Client: A phenylalanine on a strand of my target, a putative intracellular protease/amidase from Actinomycetes, sits where my minibinder's first strand and helix meet.

The target: MRPGRGARSPRSPQLESPLVLADIDTAAYDAVFYPGGHGPMEDLASDADSARVITETLAADKPVALVCHGPAALVATSDAPGGPPFAGRRLTAFTNAEETQGGLAAKAPWLLQDRLRELGADFVEAEPWGPHVVVDGRLLTGQNPASSLPLAQELSAALR

The starting binder: VTEVRTIVVVAVYDDDDDDDDEFRLARYEVAALIRALKGDDDDDVRAEVKISVVRNGPKQRVLIITITYYR

Here is the predicted structure of the unmutated complex.
């Protein structure tokens, strides 16, 4: 029997037993937060497990907060039986103007603002790069990185 | 009264490229969340990080972060 090897934290990463989106238990948390970067447009916009997390969180009357490009994850909910849960809801996300001004429009295979509007979102756009948050029930969205702190403040308030 | 709240963060992380601007942006936004939850008191927030599944080749992965905080 070998003694313990040192003072390593019991919270060491468990790379051999990864936590996946399918394992996220909606009953075990109070809200979900989707940060930005262009990754969500590639990896979350068609991910059924992420779509489940979003739809179940909203159905449980718990906040879903998404900022910048994070709202791309909402696109995956478009196949829900009743249509996307954000249809007809007010929201914002990284705008076409910001993609163009940031020099990333030619890099993106699709534009987030256009896609969300096509799927029925009531998209609310403010000035590029200024802080802008839209709250519609439990759906909380921020337009860009400058919106991150105000969005977080709205989420904190929603959890009181 | 102490209340416990748990927020699950679903982020995309690509650590295999030299271009980490998108990961840096996600970290900025998570830091803003943590700051808003903490106010001026560090004792109210704890964060747990769990590594998620690589989905679209070896460079793409979903990072799941659990933030637990107390009031």
């Amino acid at each position: 029997m070998r003694p313990g090897r040192g003072a390593r934290s019991p919270r060491s990463p468990q790379l051999e037993s990864p936590l996946v989106l399918a394992d996220i238990d909606t009953a075990a948390y109070d809200a979900v937060f989707y940060p930005g970067g262009h990754g969500p447009m590639e990896d979350l916009a068609s991910d059924a497990d992420s779509a489940r997390v979003i739809t179940e969180t909203l159905a449980a009357d718990k906040p879903v907060a998404l900022v910048c490009h994070g709202p791309a994850a909402l696109v995956a909910t478009s196949d829900a039986p009743g249509g996307p849960p954000f249809a007809g809801r007010r929201l914002t996300a990284f705008t076409n103007a910001e993609e163009t001004q940031g020099g990333l429009a030619a890099k993106a295979p699709w534009l987030l603002q256009d896609r969300l509007r096509e799927l029925g979102a009531d998209f609310v756009e403010a000035e590029p790069w200024g802080p802008h948050v839209v709250v519609d029930g439990r759906l909380l969205t921020g337009q860009n990185p400058a919106s991150s702190l105000p969005l977080a403040q709205e989420l904190s308030a929603a959890l009181r | 009264v102490t209340e416990v709240r748990t927020i699950v963060v679903v982020a995309v992380y690509d650590d295999d490229d030299d271009d980490d601007d998108e990961f840096r942006l996600a970290r900025y936004e998570v830091a803003a969340l943590i700051r808003a939850l903490k106010g001026d008191d560090d004792d109210d927030v704890r964060a747990e990080v769990k590594i998620s599944v690589v989905r679209n080749g070896p460079k793409q992965r979903v990072l799941i972060i659990t933030i637990t905080y107390y009031r």

Consultant: That is F33. Every structure here is computed, and every outcome is inferred from those structures, never measured. Swaps are always in the binder, and the residues they touch are the target's. The parent is the best design so far.

Client: Round one is V10→S/R55→G/N56→E/Y69→K. Binder V10 touches L21, Y34 and L44, Y69 touches L159, and the others have no steady partner. Does this do anything to binding?

Consultant: Not really, it's predicted to be neutral. S10 only grazes P35, K69 loses contact, and the binder's strand slips so that its R5 pairs with D30. The new arrangement may offset the losses.

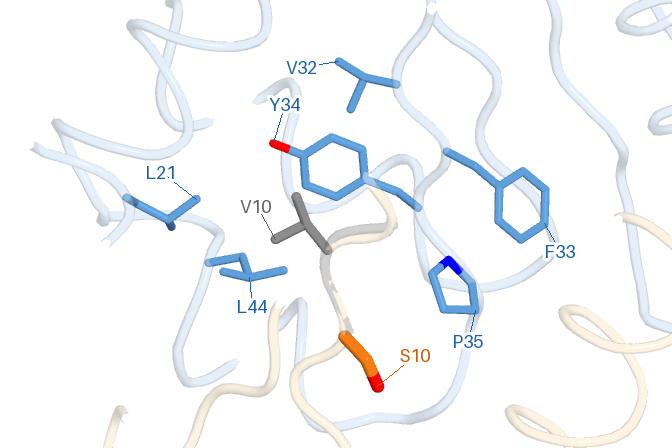
V10→S near target L21, Y34 and L44, with the old side chain gray, the new orange and the target blue. Dashes in these pictures mark polar contacts in a single prediction; some don't hold up in repeat predictions, and the text doesn't count them.

Client: In R5→A/V12→A/E29→S/N56→G, the first three touch D30, the G39–L44 stretch, and G36, V67 and S148, respectively. Does it outperform the parent?

Consultant: No, it's predicted to underperform. A5 loses the hydrogen bond to L159's backbone, A12 loses D43, and S29 bonds to S148 instead of G36. Shorter side chains probably leave gaps.

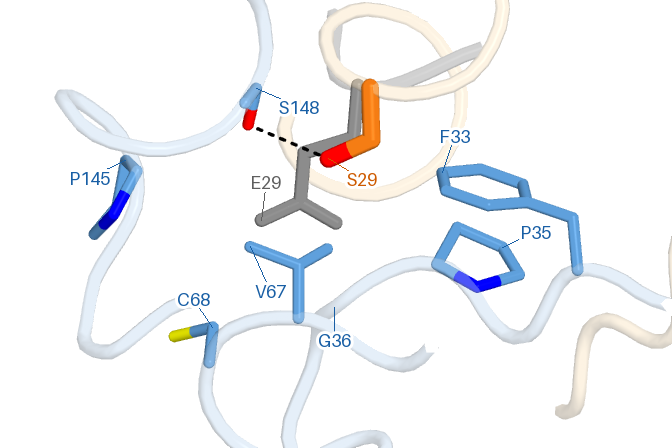
E29→S beside target G36, V67 and S148.

Client: Predict the consequence of T6→I/A36→L/L37→E. Binder T6 pairs with D30, A36 meets A152 and Q153, and L37 meets S156.

Consultant: Probably weaker engagement. L36 keeps its partners and E37 bonds to S156, but the strand slips, putting I6 against A31 and L159. A slip was tolerated earlier, so it may not be the whole explanation.

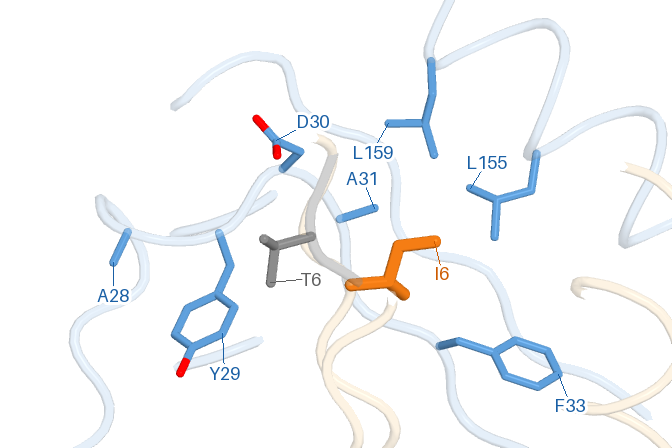
T6→I near target D30, A31 and L159.

Client: Verdict on V8→L/V10→I/L25→E/A32→L? Binder V8 touches Y29 and V32; V10 touches L21, Y34 and L44; L25 touches P145; and A32 touches S148 and L149.

Consultant: Predicted to be beneficial, so this becomes the parent. L8 additionally reaches I24 and I10 reaches V53, both keeping their backbone pairing. E25 makes little contact and L32 keeps S148. Fuller hydrophobic packing is plausible, though no swap is isolated.

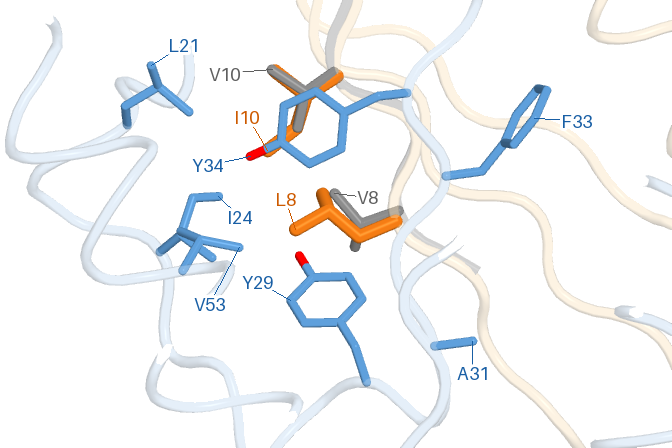
V8→L and V10→I among target I24, F33, Y34 and V53.

Client: After L33→N/V53→L/N56→L/V62→A, does the binder attach better? Its L33 rests on F33, A152 and L155, and its V62 on L21. The others contribute little contact.

Consultant: No, it's predicted to attach far less well. N33 barely reaches that patch and A62 lets go, although L53 pairs with L19. A polar amide probably suits such oily surroundings poorly.

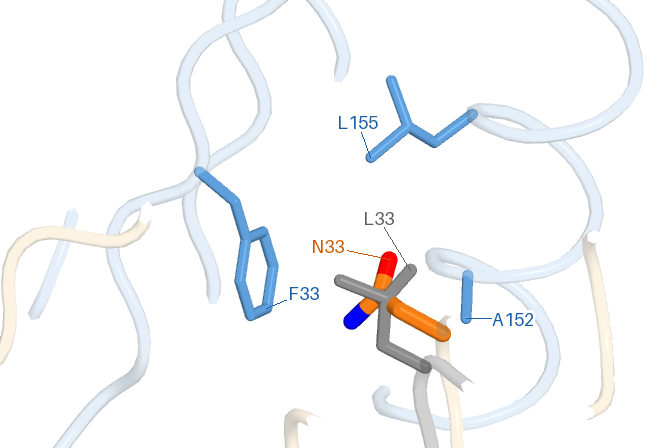
L33→N facing target F33, A152 and L155.

Client: Tell me if R5→K/E29→R/Q60→A/R71→L compromises binding. Binder R5 touches D30 and L159, E29 bonds to S148, Q60 grazes D47, and R71 sits near the like-charged R160.

Consultant: Yes, predicted binding is compromised. K5 keeps similar contacts, while A60 and L71 have none. R29 bonds to P35's backbone instead of S148, and its bulk or reversed charge may outweigh removing the repulsion.

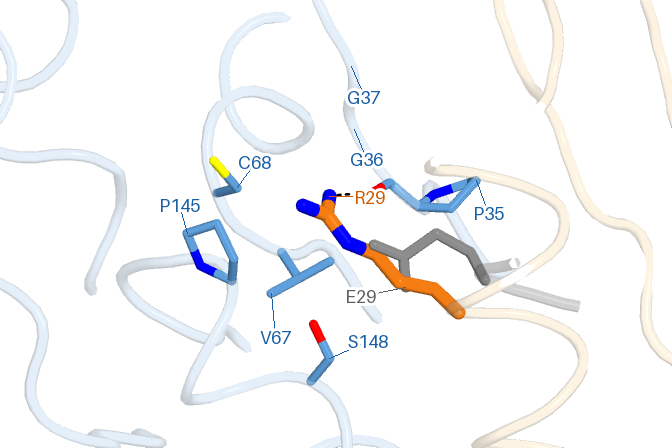
E29→R near target P35, P145 and S148.

Client: Does V12→Y/S52→V/Q60→K do anything to binding? Binder V12 covers G39, P40, D43 and L44, S52 touches L19, and Q60 grazes D47.

Consultant: Yes, it's predicted to weaken it. Y12 bonds to D43, K60 forms a salt bridge with D47, and V52 adds P18. But Y12 abandons P40 and L44, and the polar gains may not repay that packing.

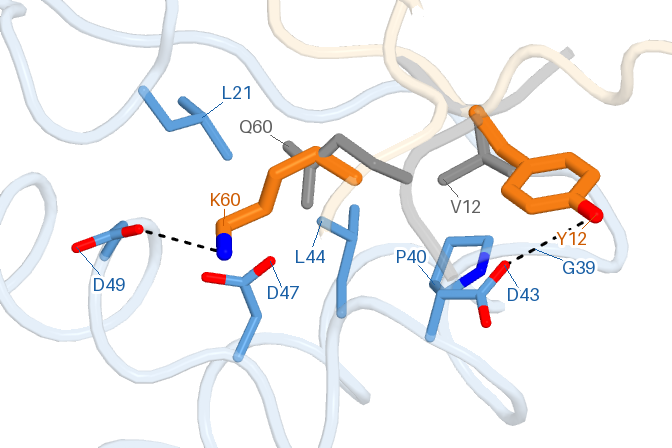
V12→Y and Q60→K near target P40, D43, L44 and D47.

Client: Does T6→R/E22→D/I64→T outperform the parent? Binder T6 contacts Y29 and D30, E22 now has no steady partner, and I64 touches L19, V20, L21 and I24.

Consultant: Yes, it's predicted to outperform, and becomes the parent. R6 preserves the strand pairing, D22 bonds to H38's backbone, and T64 bonds to Y29. These polar anchors may help, but the pose also shifts, so credit stays shared.

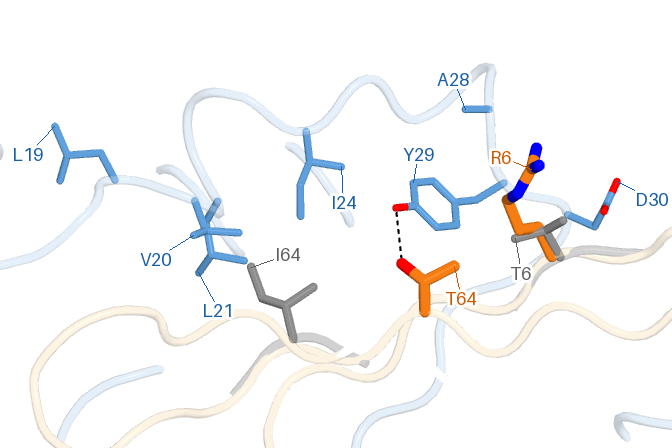
T6→R and I64→T around target I24, Y29 and D30.

Client: Predict the consequence of R6→L/L8→V/A36→P/P58→M. Binder R6 pairs with D30, L8 with A31 and F33, and A36 touches A152 and Q153. P58 has no steady partner.

Consultant: Probably much weaker engagement. The strand slips, and L6 and V8 lose those backbone bonds. P36 keeps its contacts, though proline can strain a helix, and M58 just brushes V20. Several swaps could be responsible.

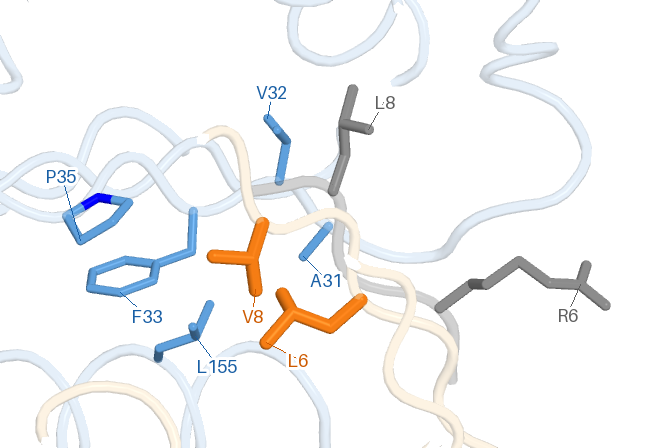
R6→L and L8→V near target A31, F33 and P35, with the old binder laid onto the new pose.

Client: Verdict on V62→L alone? That valine, on the binder's third strand, touches V20.

Consultant: Beneficial in the prediction, and carried forward. L62 spans L19, V20 and L21. The longer hydrocarbon side chain probably covers this hydrophobic stretch more fully.

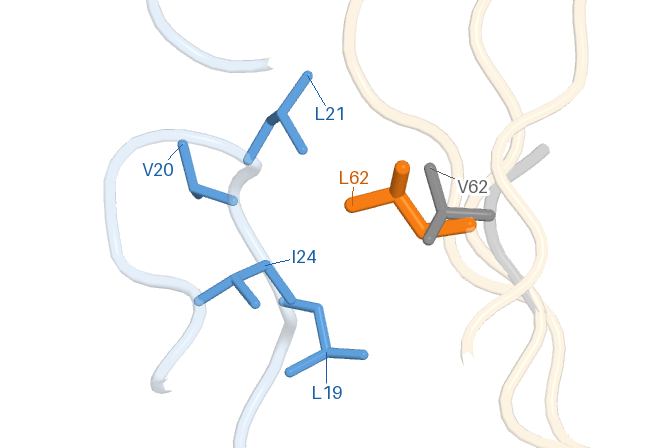
V62→L against target L19, V20 and L21.

Client: Binder I7 touches A31 and L159. Does it attach better after I7→V?

Consultant: No, the prediction is about as before. V7 keeps A31 and loses L159, suggesting that contact is dispensable. The parent keeps isoleucine.

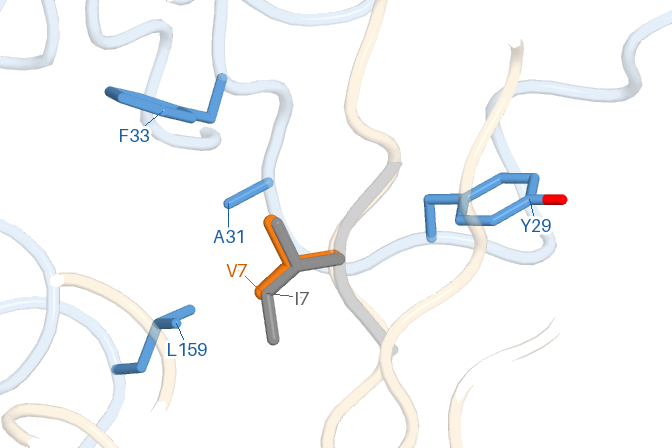
I7→V near target A31 and L159.

Client: Tell me if E3→Y/V12→T/R35→K/A36→L compromises binding. Binder V12 covers G39, P40, D43 and L44, and A36 meets A152, Q153 and S156. The others make little or no contact.

Consultant: Yes, it's predicted to. T12 loses P40, and L36 gains L149 but loses the backbone bond to S156. Added polarity at 12 or bulk at 36 could explain it.

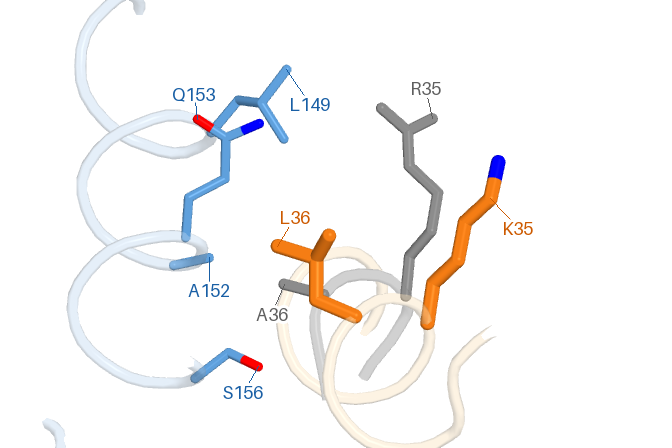
A36→L and R35→K near target L149, A152, Q153 and S156.

Client: Does L8→A/I10→N/A11→R/R35→L do anything to binding? Binder L8 touches I24, Y29 and V32; I10 touches V32, Y34, L44 and V53; A11 touches P35; and R35 grazes L149.

Consultant: Yes, it's predicted to weaken it greatly. A8 loses I24 and V32, N10 loses V32 and V53, and R11 leaves P35. N10 bonds to Y34 and S50, and R11 bridges to D47, but these apparently can't replace hydrophobic packing.

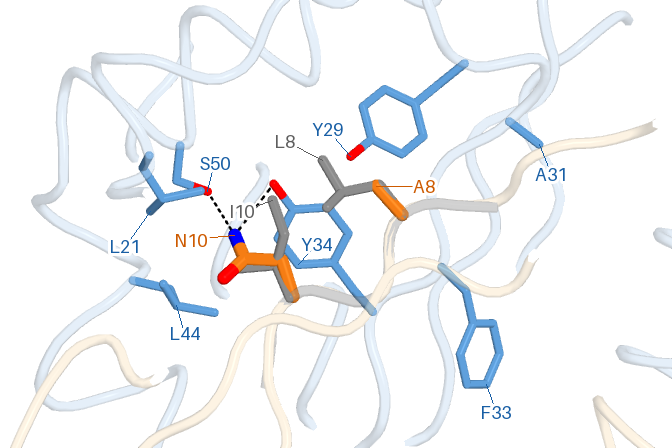
L8→A and I10→N near target Y29, Y34, L44 and S50.

Client: Does E29→D/K50→S/P58→N outperform the parent? Binder E29 touches F33, P35 and S148 and bonds to G36 and S148. The others have no steady partner.

Consultant: No, it's predicted to underperform badly. D29 keeps both hydrogen bonds but packs less against S148. The pose shifts and binder I10 loses V32, yet the cause is unclear.

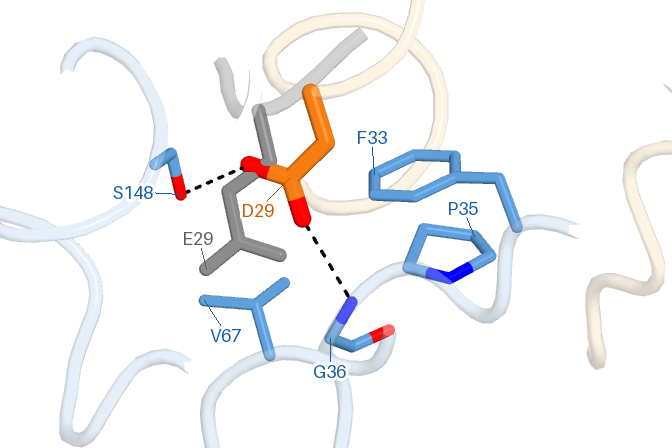
E29→D beside target F33, P35, G36 and S148.

Client: Predict the consequence of I7→V/E29→D/P58→N, with the same old contacts as before.

Consultant: Probably much weaker engagement. V7 again loses L159 and D29 keeps its bonds. Since I7→V was neutral alone, suspicion falls on the other two.

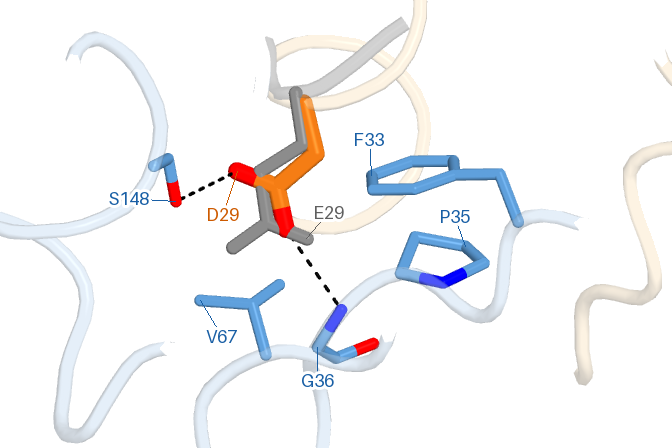
E29→D near target G36, V67 and S148.

Client: Verdict on A11→V? That alanine sits against P35.

Consultant: Strongly detrimental, as modelled. V11 still touches P35, but the pose shifts: binder I10 loses V32 and V53, and binder A26 loses P35. There seems to be little room beyond a methyl group.

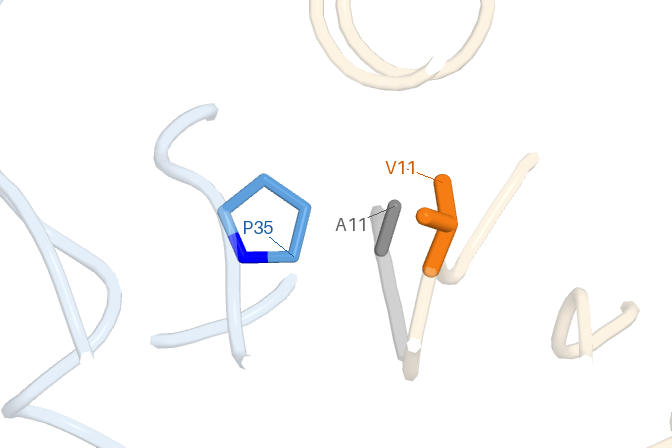
A11→V against target P35.

Client: After V1→G/E29→D/P58→N, does the binder attach better? Of these, only E29 has steady contacts, around G36 and S148.

Consultant: No, it's predicted to attach less well. G1 and N58 make no steady contact, D29 keeps its bonds, and the pose shifts. The two recurring swaps remain entangled.

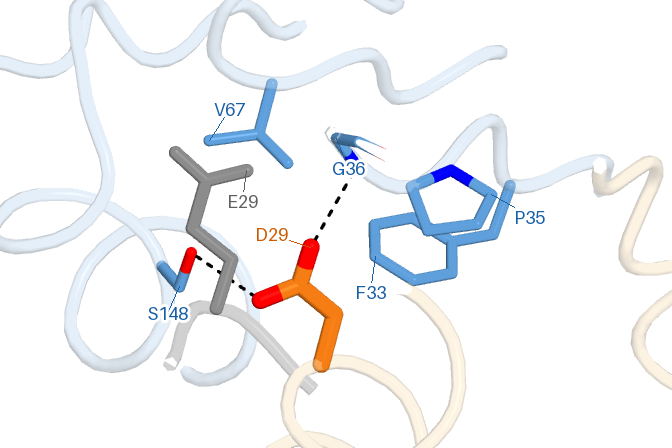
E29→D near target P35, G36 and S148.

Client: Tell me if P58→N alone compromises binding. It sits in a binder loop with no steady partner.

Consultant: Yes, severely in the prediction. N58 has no partner either, but the pose shifts and binder E29 loses its bond to G36. Proline may hold the loop in shape. This swap could explain the losses with E29→D, so aspartate's own effect remains unknown.

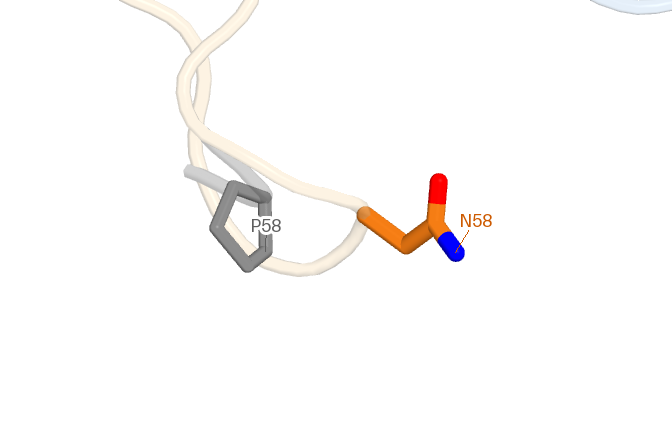
P58→N with the old binder laid onto the new pose and no target residue close enough to draw.

Client: Which design comes out best?

Consultant: The one carrying T6→R/V8→L/V10→I/E22→D/L25→E/A32→L/V62→L/I64→T. It is predicted to bind far better than the start, with a confidently modelled interface.

Its sequence: VTEVRRILVIAVYDDDDDDDDDFREARYEVALLIRALKGDDDDDVRAEVKISVVRNGPKQRLLTITITYYR

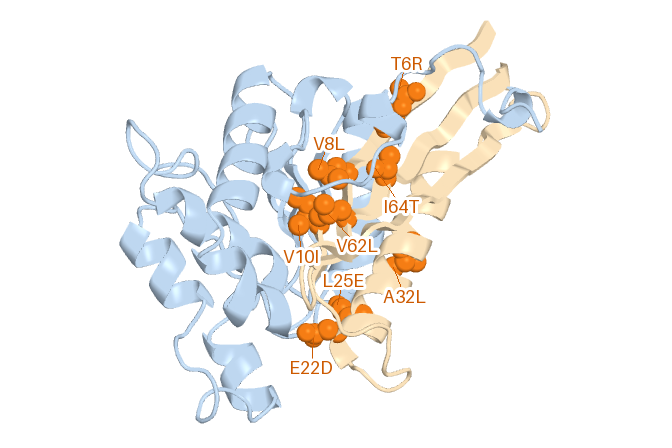
The final complex, with the target pale blue, the binder pale orange and changed side chains as orange spheres.

Client: So what does this target want?

Consultant: The predictions favor a binder strand paired with target D30 through F33, carrying leucine at 8, isoleucine at 10, a small alanine at 11 and valine at 12. On the binder's helix, they favor leucine at 33 against F33, A152 and L155, alanine at 36, and acidic residues at 22 and 29 bonding around G36–G39 and S148. Leucine at 62 covers L19–L21, threonine at 64 bonds to Y29, and proline belongs at 58.

They disfavor bulk at 11, replacing that proline, and generally trading hydrophobic packing for polar contacts. The evidence is firmest at 11, 58 and 62, where single swaps change the outcome; the other preferences rest on combined swaps.